# Side-chain requirements of a minibinder against a DUF2384 domain-containing protein

The chemical problem at this site was to cover a partly nonpolar surface while accommodating the charges around it. The target, a DUF2384 domain-containing protein from Gammaproteobacteria, presented helices bearing aliphatic and aromatic side chains, interspersed with acidic residues and bordered by loops. A helical minibinder of 63 residues met this surface through its first and third helices. The structures were computed, and every effect on binding was judged from a prediction of the interface rather than measured.

Target sequence: MADNDMTGIERTAIEWLETMRAEDRWNLTMDEMCVLLAASKDQYKTWLELASDEVDFELDEDTLMRASLLAGVHKALALTSPSGQEYAFFNRASKASPFDGRTAKELLLDEPSIEQLFLVRNYFGSRM

Starting binder sequence: SEEELRRKALEILRKAMKDGSMSEEEVMEEFLEYAEEGEDEGLERFFAFIFELFIYLWRWRRR

Here is the predicted structure of the unmutated complex.
């Protein structure tokens, strides 16, 4: 056993995303997370199983980019929201374009493109 | 090729995530050598986002 044995980036990303599905966080079903990642449910389940078994795997560049954009959205909300409200703000409706009365969750599930993820990330980031 | 540069940059980050002995600065320096060889703004954007993901996850894992 190596003294420096640590989890790889892909396993860490999937473990983090799974924590974000929690009801008291983003409150996403597995199907909804798959929509955001542009992944099948079978792929996501396989990634979770590999992570649980401490087996390395690779995510393609599109999936990694989506994970990065989602982390960026959370980071922006964590920095700009009142303490402890970053998850609630992800689920808070906004009148601003492009939300038009939708939450960030609703908007991204309606239009889960890389471009939309980028716009939502930048919207919250510009509030910093 | 651009695909090969992206693959090598990801390989650096994958190895750094597993090897906890490297500092963030050391990872940044090694990663930037490959990112600076990129030929266009799309490649540079990819590198910035992937590195940002790495740093976020690396810090998250250490908590």
């Amino acid at each position: 056993m190596a003294d420096n044995d640590m989890t790889g980036i892909e396993r860490t990303a999937i473990e983090w995303l799974e924590t974000m599905r929690a009801e008291d966080r983003w409150n996403l079903t597995m199907d909804e997370m798959c929509v955001l990642l542009a992944a099948s449910k079978d792929q996501y389940k396989t990634w979770l199983e590999l992570a649980s078994d401490e087996v390395d795997f690779e995510l393609d560049e599109d999936t990694l980019m989506r994970a990065s954009l989602l982390a960026g959205v959370h980071k922006a909300l964590a920095l700009t929201s009142p303490s402890g409200q970053e998850y609630a703000f992800f689920n808070r409706a906004s009148k601003a374009s492009p939300f038009d009365g939708r939450t960030a969750k609703e908007l991204l599930l309606d239009e889960p493109s890389i471009e939309q993820l980028f716009l939502v990330r930048n919207y919250f980031g510009s509030r910093m | 090729s651009e695909e090969e540069l992206r693959r090598k940059a990801l390989e650096i980050l994958r190895k750094a995530m597993k090897d906890g002995s490297m500092s963030e600065e050391e990872v940044m320096e090694e990663f930037l050598e490959y990112a600076e060889e990129g030929e266009d703004e799309g490649l540079e954007r990819f590198f910035a986002f992937i590195f940002e993901l790495f740093i976020y996850l690396w810090r998250w894992r250490r908590r």

Each design carried one substitution in the binder and was compared with the best design so far, initially the starting sequence.

## Helix 1 and the adjoining loop

The first design placed asparagine at the binder's Met17, a helix 1 residue that lay against the target's Gly8 and Ile9. Predicted binding was weaker. The complex could not be modelled reliably, so the new contacts were unknown, but a short polar amide was probably a poor replacement for a nonpolar chain beside Ile9.

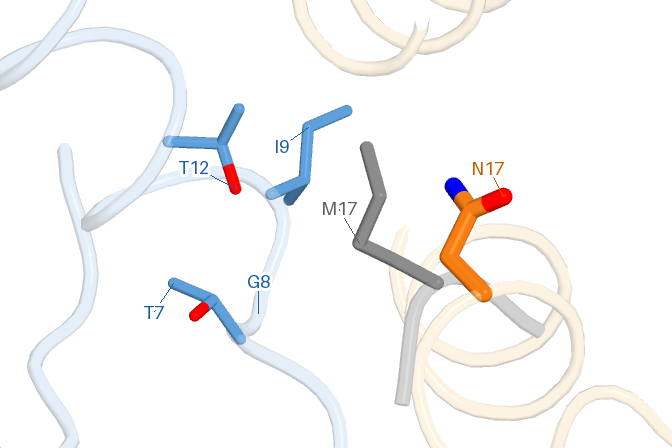
Asparagine in place of Met17, overlaid on the earlier pose near Thr7, Gly8, Ile9 and Thr12, with the old side chain gray, the new one orange and target residues blue. These views use one predicted model apiece and draw its polar contacts as dashes; the description keeps to bonds found in a majority of the models.

In the following loop, tyrosine was introduced in place of Gly20, which only grazed the target's Met6. Predicted affinity fell steeply, and no dependable binding arrangement emerged. Glycine allows backbone angles that other residues resist, so the loop may have needed that freedom, or it may have lacked room for a ring.

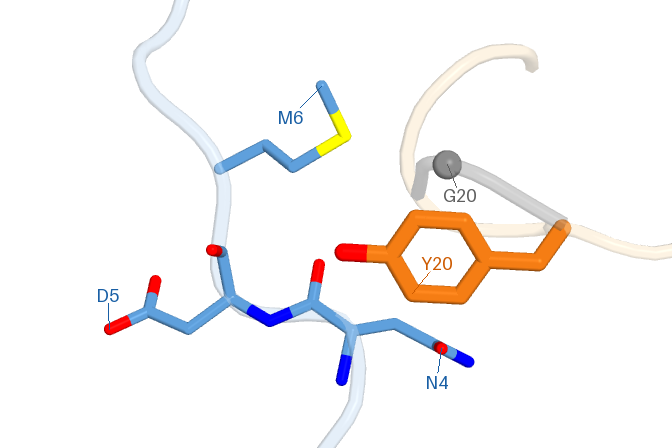
Tyrosine in place of Gly20, overlaid on the earlier pose beside the target's Asn4, Asp5 and Met6.

Near the start of helix 1, the binder's Arg6 rested against the target's Glu61 and formed a salt bridge with it. Tyrosine in its place was predicted to destabilize the complex severely. The binder's position became uncertain, plausibly because a neutral ring could not replace the charge pairing with glutamate.

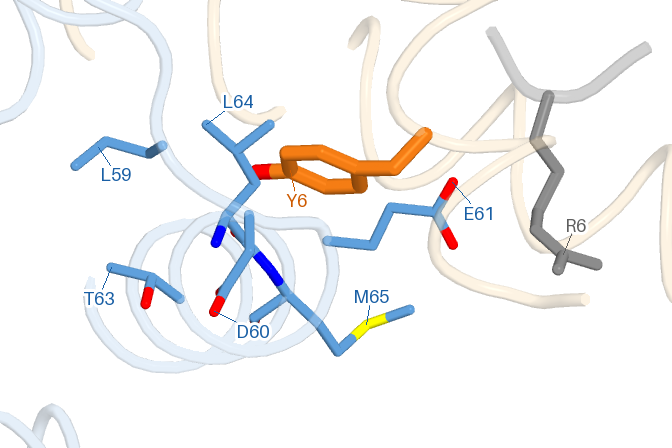
Tyrosine in place of Arg6, overlaid on the earlier pose near the target's Leu59, Asp60, Glu61 and Leu64.

## Along helix 3

The next design had leucine in place of Phe54, whose ring contacted the target's Ile9. Predicted binding was much weaker, with no trustworthy model of the complex. Since both side chains are hydrophobic, the loss suggested that the ring's size or shape mattered, whether for reaching Ile9 or for supporting the binder's own fold.

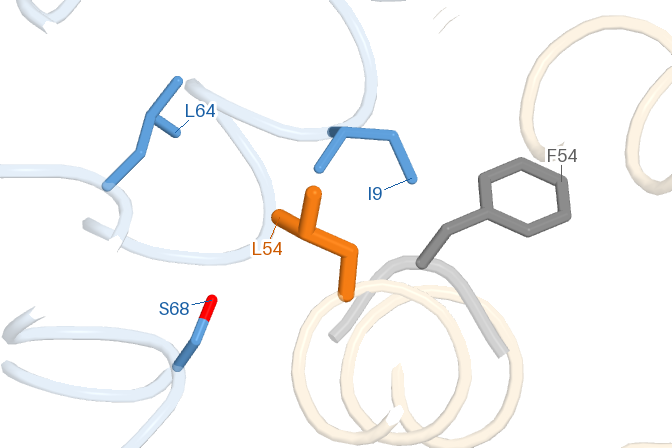
Leucine in place of Phe54, with the target's Ile9, Leu64 and Ser68.

The same exchange was made at the binder's Phe49, which touched the target's Met65, Leu69, Phe118 and Arg121 and formed a backbone hydrogen bond to Ser68. Predicted affinity rose. Leucine kept the hydrogen bond and the nonpolar partners, settled against Ser68 and no longer reached Arg121, while the binder's Arg45 gained contact with Phe118. The more compact side chain apparently fitted this hydrophobic patch better. Leu49 was carried forward into the subsequent designs.

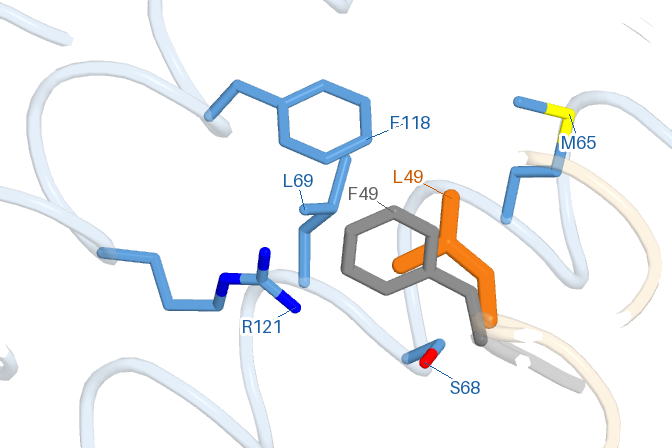
Leucine in place of Phe49, among the target's Met65, Ser68, Leu69, Phe118 and Arg121.

Tyrosine was then tried in place of the neighbouring Ile50, which lay on the target's Leu64. The substitution was predicted to destabilize the complex strongly. No reliable pose was available to inspect, although a long, hydroxyl-tipped ring may have been too bulky for the space isoleucine occupied.

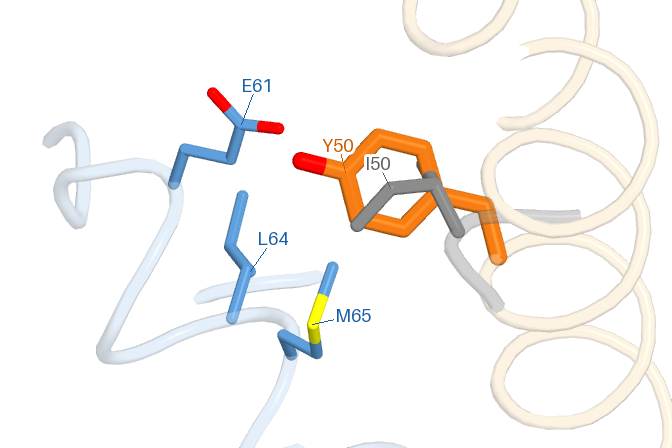
Tyrosine in place of Ile50, near the target's Glu61, Leu64 and Met65.

One helical turn earlier, the binder's Phe46 covered the target's Glu61 and Met65. With leucine in its place, predicted affinity fell sharply and the binder could not be placed with any certainty. A broad aromatic face can lie across both a methionine and the carbon chain of a glutamate, and leucine probably supplied too little surface to do this well.

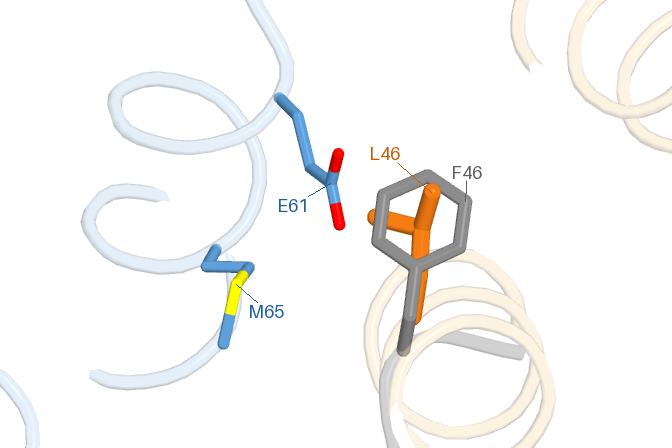
Leucine in place of Phe46, beside the target's Glu61 and Met65.

Another design put methionine in place of Leu49, which contacted the target's Met65, Ser68, Leu69 and Phe118. Predicted binding was far weaker. Methionine preserved these contacts and the backbone hydrogen bond, and extended to Arg121 as phenylalanine had. The contacts alone did not explain so large a loss, but the series suggested that a short, branched chain suited the site better than either longer residue.

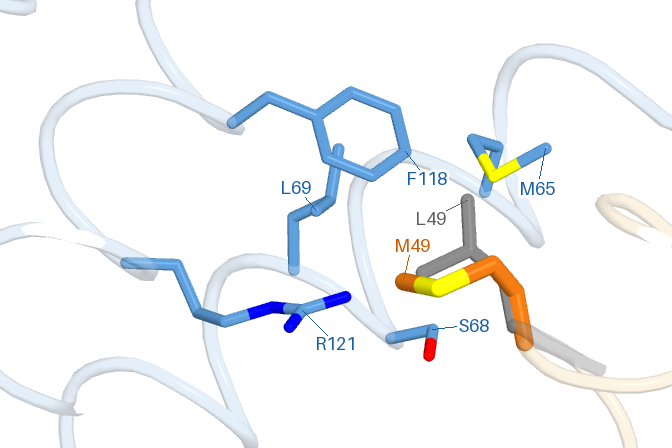
Methionine in place of Leu49, among the target's Met65, Ser68, Leu69, Phe118 and Arg121.

Farther along the helix, the binder's Leu57 sat against the target's Thr12, Ala13 and Trp16. Tryptophan in place of this leucine produced a large fall in predicted affinity, and the modelled arrangement was unreliable. Leucine already lay close enough to the target helix to touch a small alanine, so an indole probably could not fit without pushing the partners apart.

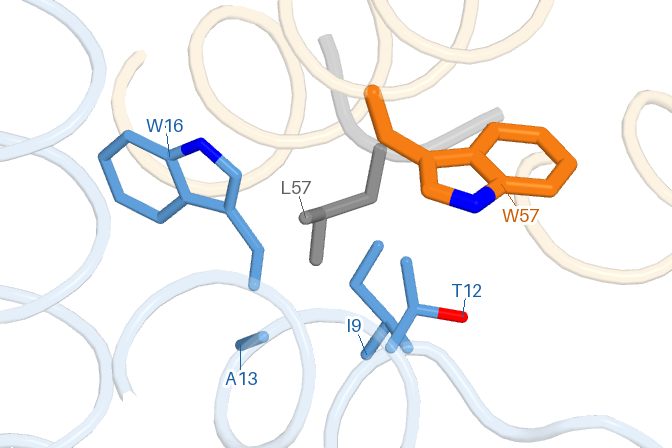
Tryptophan in place of Leu57, facing the target's Ile9, Thr12, Ala13 and Trp16.

Leucine was next placed at the binder's Ile50, the residue resting on the target's Leu64. Predicted binding was essentially unchanged, and isoleucine was retained. The new side chain made only marginal contact with Leu64. Taken with the tyrosine result, this suggested that modest size and aliphatic character mattered more here than the exact branching.

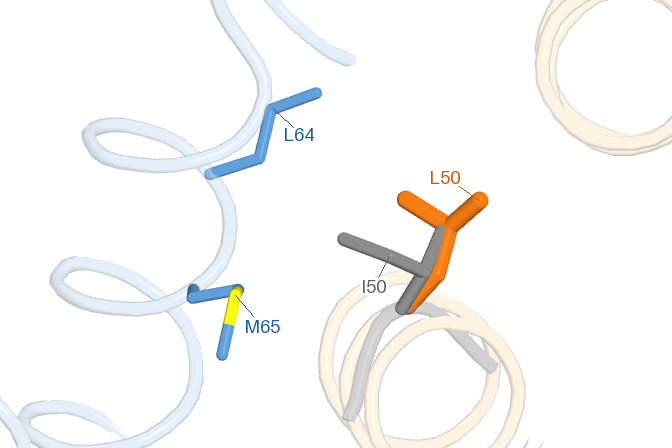
Leucine in place of Ile50, near the target's Leu64 and Met65.

The binder's Arg45, which leaned on the target's Phe118, gave way to glutamine in the following design. Predicted affinity held about level, so the substitution was not adopted. Glutamine also touched Phe118, and elsewhere the binder's Arg61 picked up a contact with Thr12. The positive charge at position 45 therefore seemed dispensable.

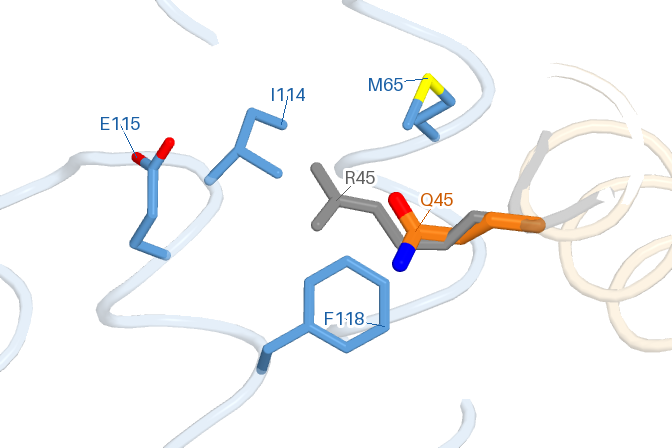
Glutamine in place of Arg45, with the target's Met65, Ile114, Glu115 and Phe118.

Histidine was then introduced in place of Phe46, over the target's Glu61 and Met65. This was predicted to destabilize the complex greatly, leaving its geometry unresolved. Histidine is aromatic but smaller and more polar than phenylalanine. Together with the leucine result, it pointed to a need for a ring that was both broad and nonpolar.

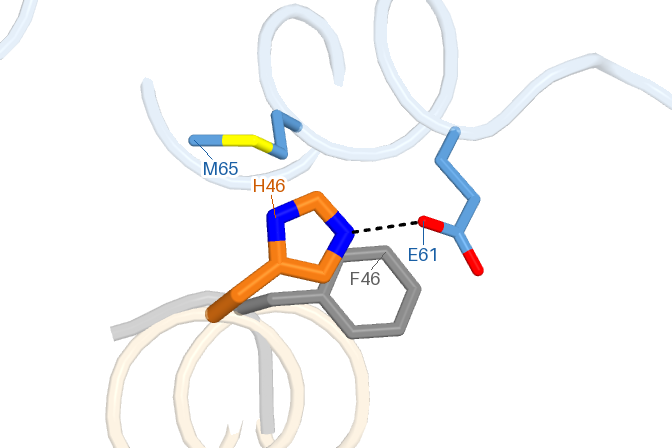
Histidine in place of Phe46, beside the target's Glu61 and Met65.

## The end of helix 1 and the target's N-terminal segment

The binder's Lys18 touched the target's Met6 and Gly8 and formed a salt bridge with Asp56. With leucine in its place, predicted binding was weaker. Leucine kept only the Met6 contact. Elsewhere, the binder's Leu53 lost touch with Leu64, and its Arg61 lost a hydrogen bond to the backbone of Thr7. Removing the charge pair probably loosened this edge of the interface, and a nonpolar contact with methionine did not compensate.

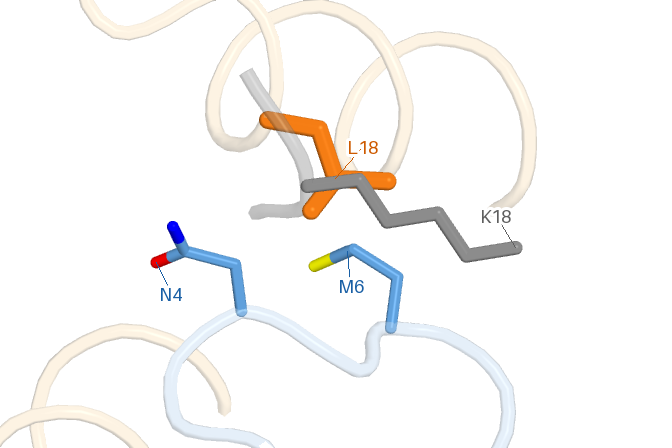
Leucine in place of Lys18, with the earlier binder overlaid on the new pose near the target's Asn4 and Met6.

The adjacent Met17, which in the best design so far contacted the target's Gly8, Ile9 and Thr12, was replaced with phenylalanine. The substitution was predicted to stabilize the complex. The ring kept those partners and also reached Thr7. Nearby, the binder's Lys18 came to lie against Asp56, and its Arg61 exchanged packing against Thr7 for packing against Met6. Glycine leaves the backbone exposed, and a flat ring probably covered this stretch more fully than methionine or the small, polar asparagine could. Phe17 joined Leu49 in the best design so far.

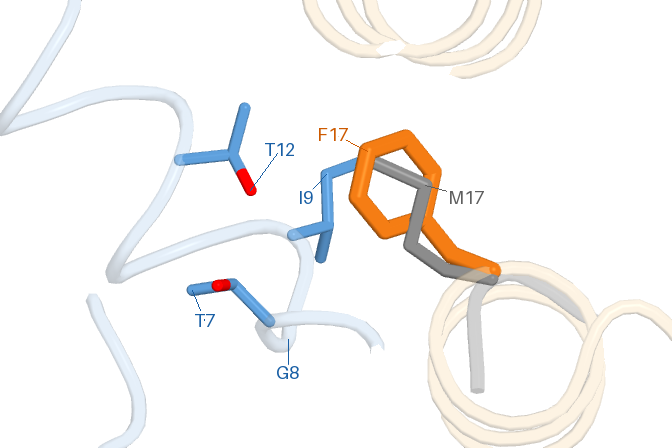
Phenylalanine in place of Met17, against the target's Thr7, Gly8, Ile9 and Thr12.

## Helix 3 and the target's surface from Glu61 to His74

Tyrosine in place of Ile50, the binder residue on the target's Leu64, was examined again with Phe17 present. Predicted affinity fell a long way. This time the contacts could be read, and the ring touched both Leu64 and Met65. However, the binder's Leu53 left Leu64 for Ile9, Arg45 lost Phe118, and Lys18 no longer lay against Asp56. The bulkier residue appeared to gain its own contact at the expense of the fit elsewhere.

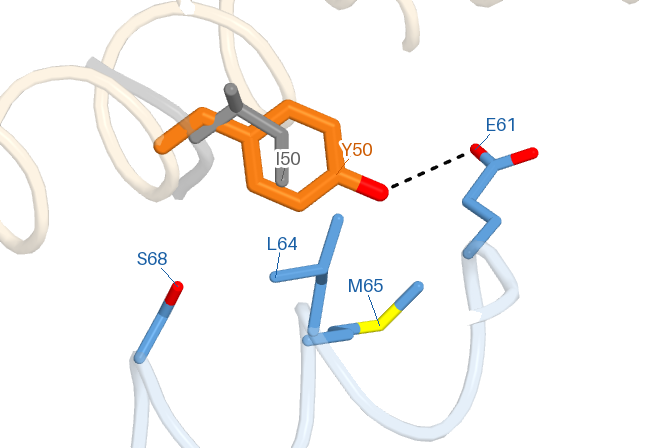
Tyrosine in place of Ile50 in the Phe17 background, with the target's Glu61, Leu64, Met65 and Ser68.

The binder's Tyr56 lay against the target's Trp16, Ala71 and His74 and was hydrogen-bonded to Trp16. Phenylalanine in its place left predicted binding much as it was, and tyrosine was kept. The ring held the same neighbours without the hydrogen bond, while contact with the target's Met6 passed from the binder's Arg61 to its Lys18. The hydroxyl thus seemed to add little to what the ring provided.

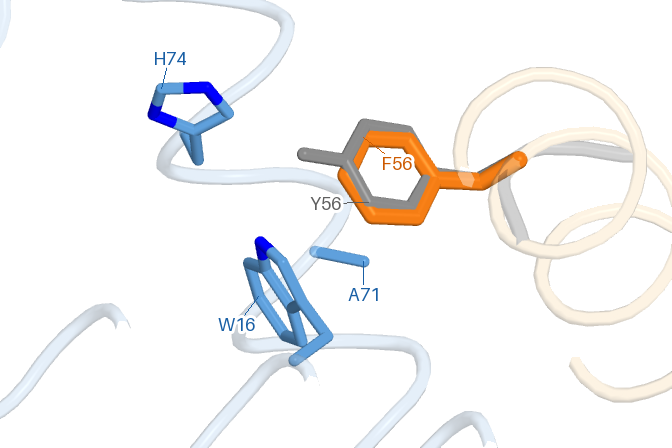
Phenylalanine in place of Tyr56, among the target's Trp16, Ala71 and His74.

Leucine in place of Phe46, which still covered the target's Glu61 and Met65, was also revisited alongside Phe17. Predicted binding was considerably weaker. Leucine touched both residues, but the binder's Leu10 and Leu53 lost contact with Leu64, and Lys18 gave up its packing against Asp56 while gaining Met6. The phenyl ring may therefore have helped to seat both binder helices around Leu64.

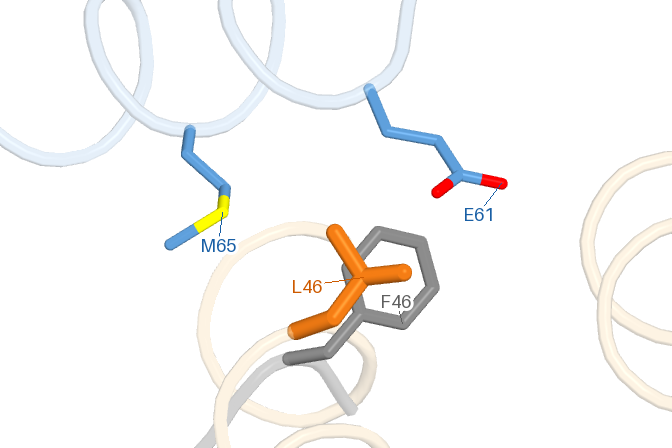
Leucine in place of Phe46 in the Phe17 background, beside the target's Glu61 and Met65.

Asparagine was placed at the binder's Leu53, which contacted the target's Leu64, Ala67 and Ser68. The substitution was predicted to destabilize the complex markedly. Asparagine formed hydrogen bonds to the side chain and backbone of Ser68 and touched Gly72, but abandoned Leu64 and Ala67, and the binder shifted. Its Phe46 gained contact with Phe118, Leu49 with Arg121, and Ile50 with Met65, whereas its Arg14 lost both the salt bridge to Glu58 and a hydrogen bond to the Leu59 backbone. The new interactions probably could not repay the loss of nonpolar burial and the disruption along helix 1.

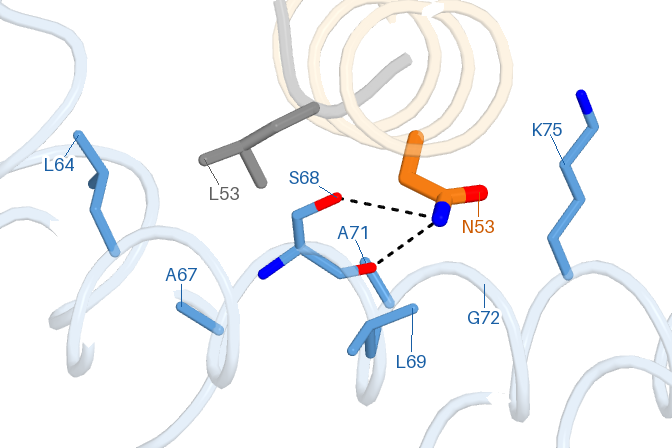
Asparagine in place of Leu53, near the target's Leu64, Ala67, Ser68 and Gly72.

## What the target asked of a binder

The best design overall carried phenylalanine in place of Met17 and leucine in place of Phe49. Its interface was modelled with confidence, and its predicted binding was far stronger than that of the starting design.

Final binder sequence: SEEELRRKALEILRKAFKDGSMSEEEVMEEFLEYAEEGEDEGLERFFALIFELFIYLWRWRRR

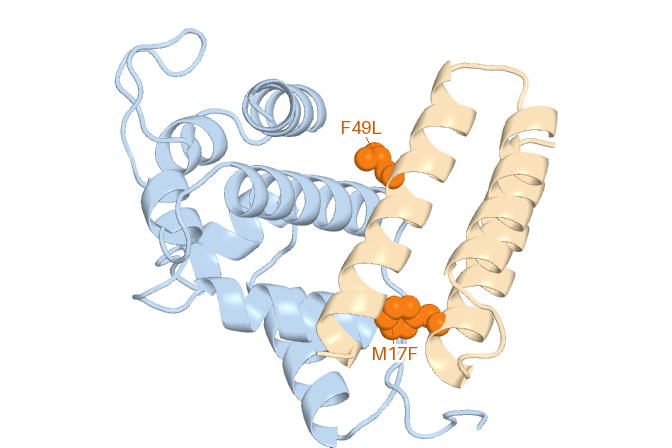
The whole final complex, with the target pale blue, the binder pale orange and the substituted side chains, Phe17 and Leu49, as orange spheres.

The predictions favored a hydrophobic centre with side chains sized position by position. Phenylalanine was preferred at binder position 46, over the target's Glu61 and Met65, and at positions 17 and 54, around Ile9. Leucine was preferred at position 49, against Met65, Leu69 and Phe118, at 53, against Leu64 and Ala67, and at 57, against Ala13 and Trp16. Position 50 accepted isoleucine or leucine, position 56 tyrosine or phenylalanine, and position 45 arginine or glutamine.

Around this centre, the predictions favored positive charges facing the target's acidic residues, with the binder's Arg6 on Glu61 and Lys18 on Asp56. The binder's Arg14 and Glu52 also formed salt bridges, and its Leu10, Trp60 and Arg61 added contacts, but none of these was varied. The substitutions to avoid, on the computed evidence, were bulky rings at positions 20, 50 and 57, smaller side chains at 46 and 54, longer ones at 49, polar ones at 17 and 53, and neutral replacements for the charges at 6 and 18.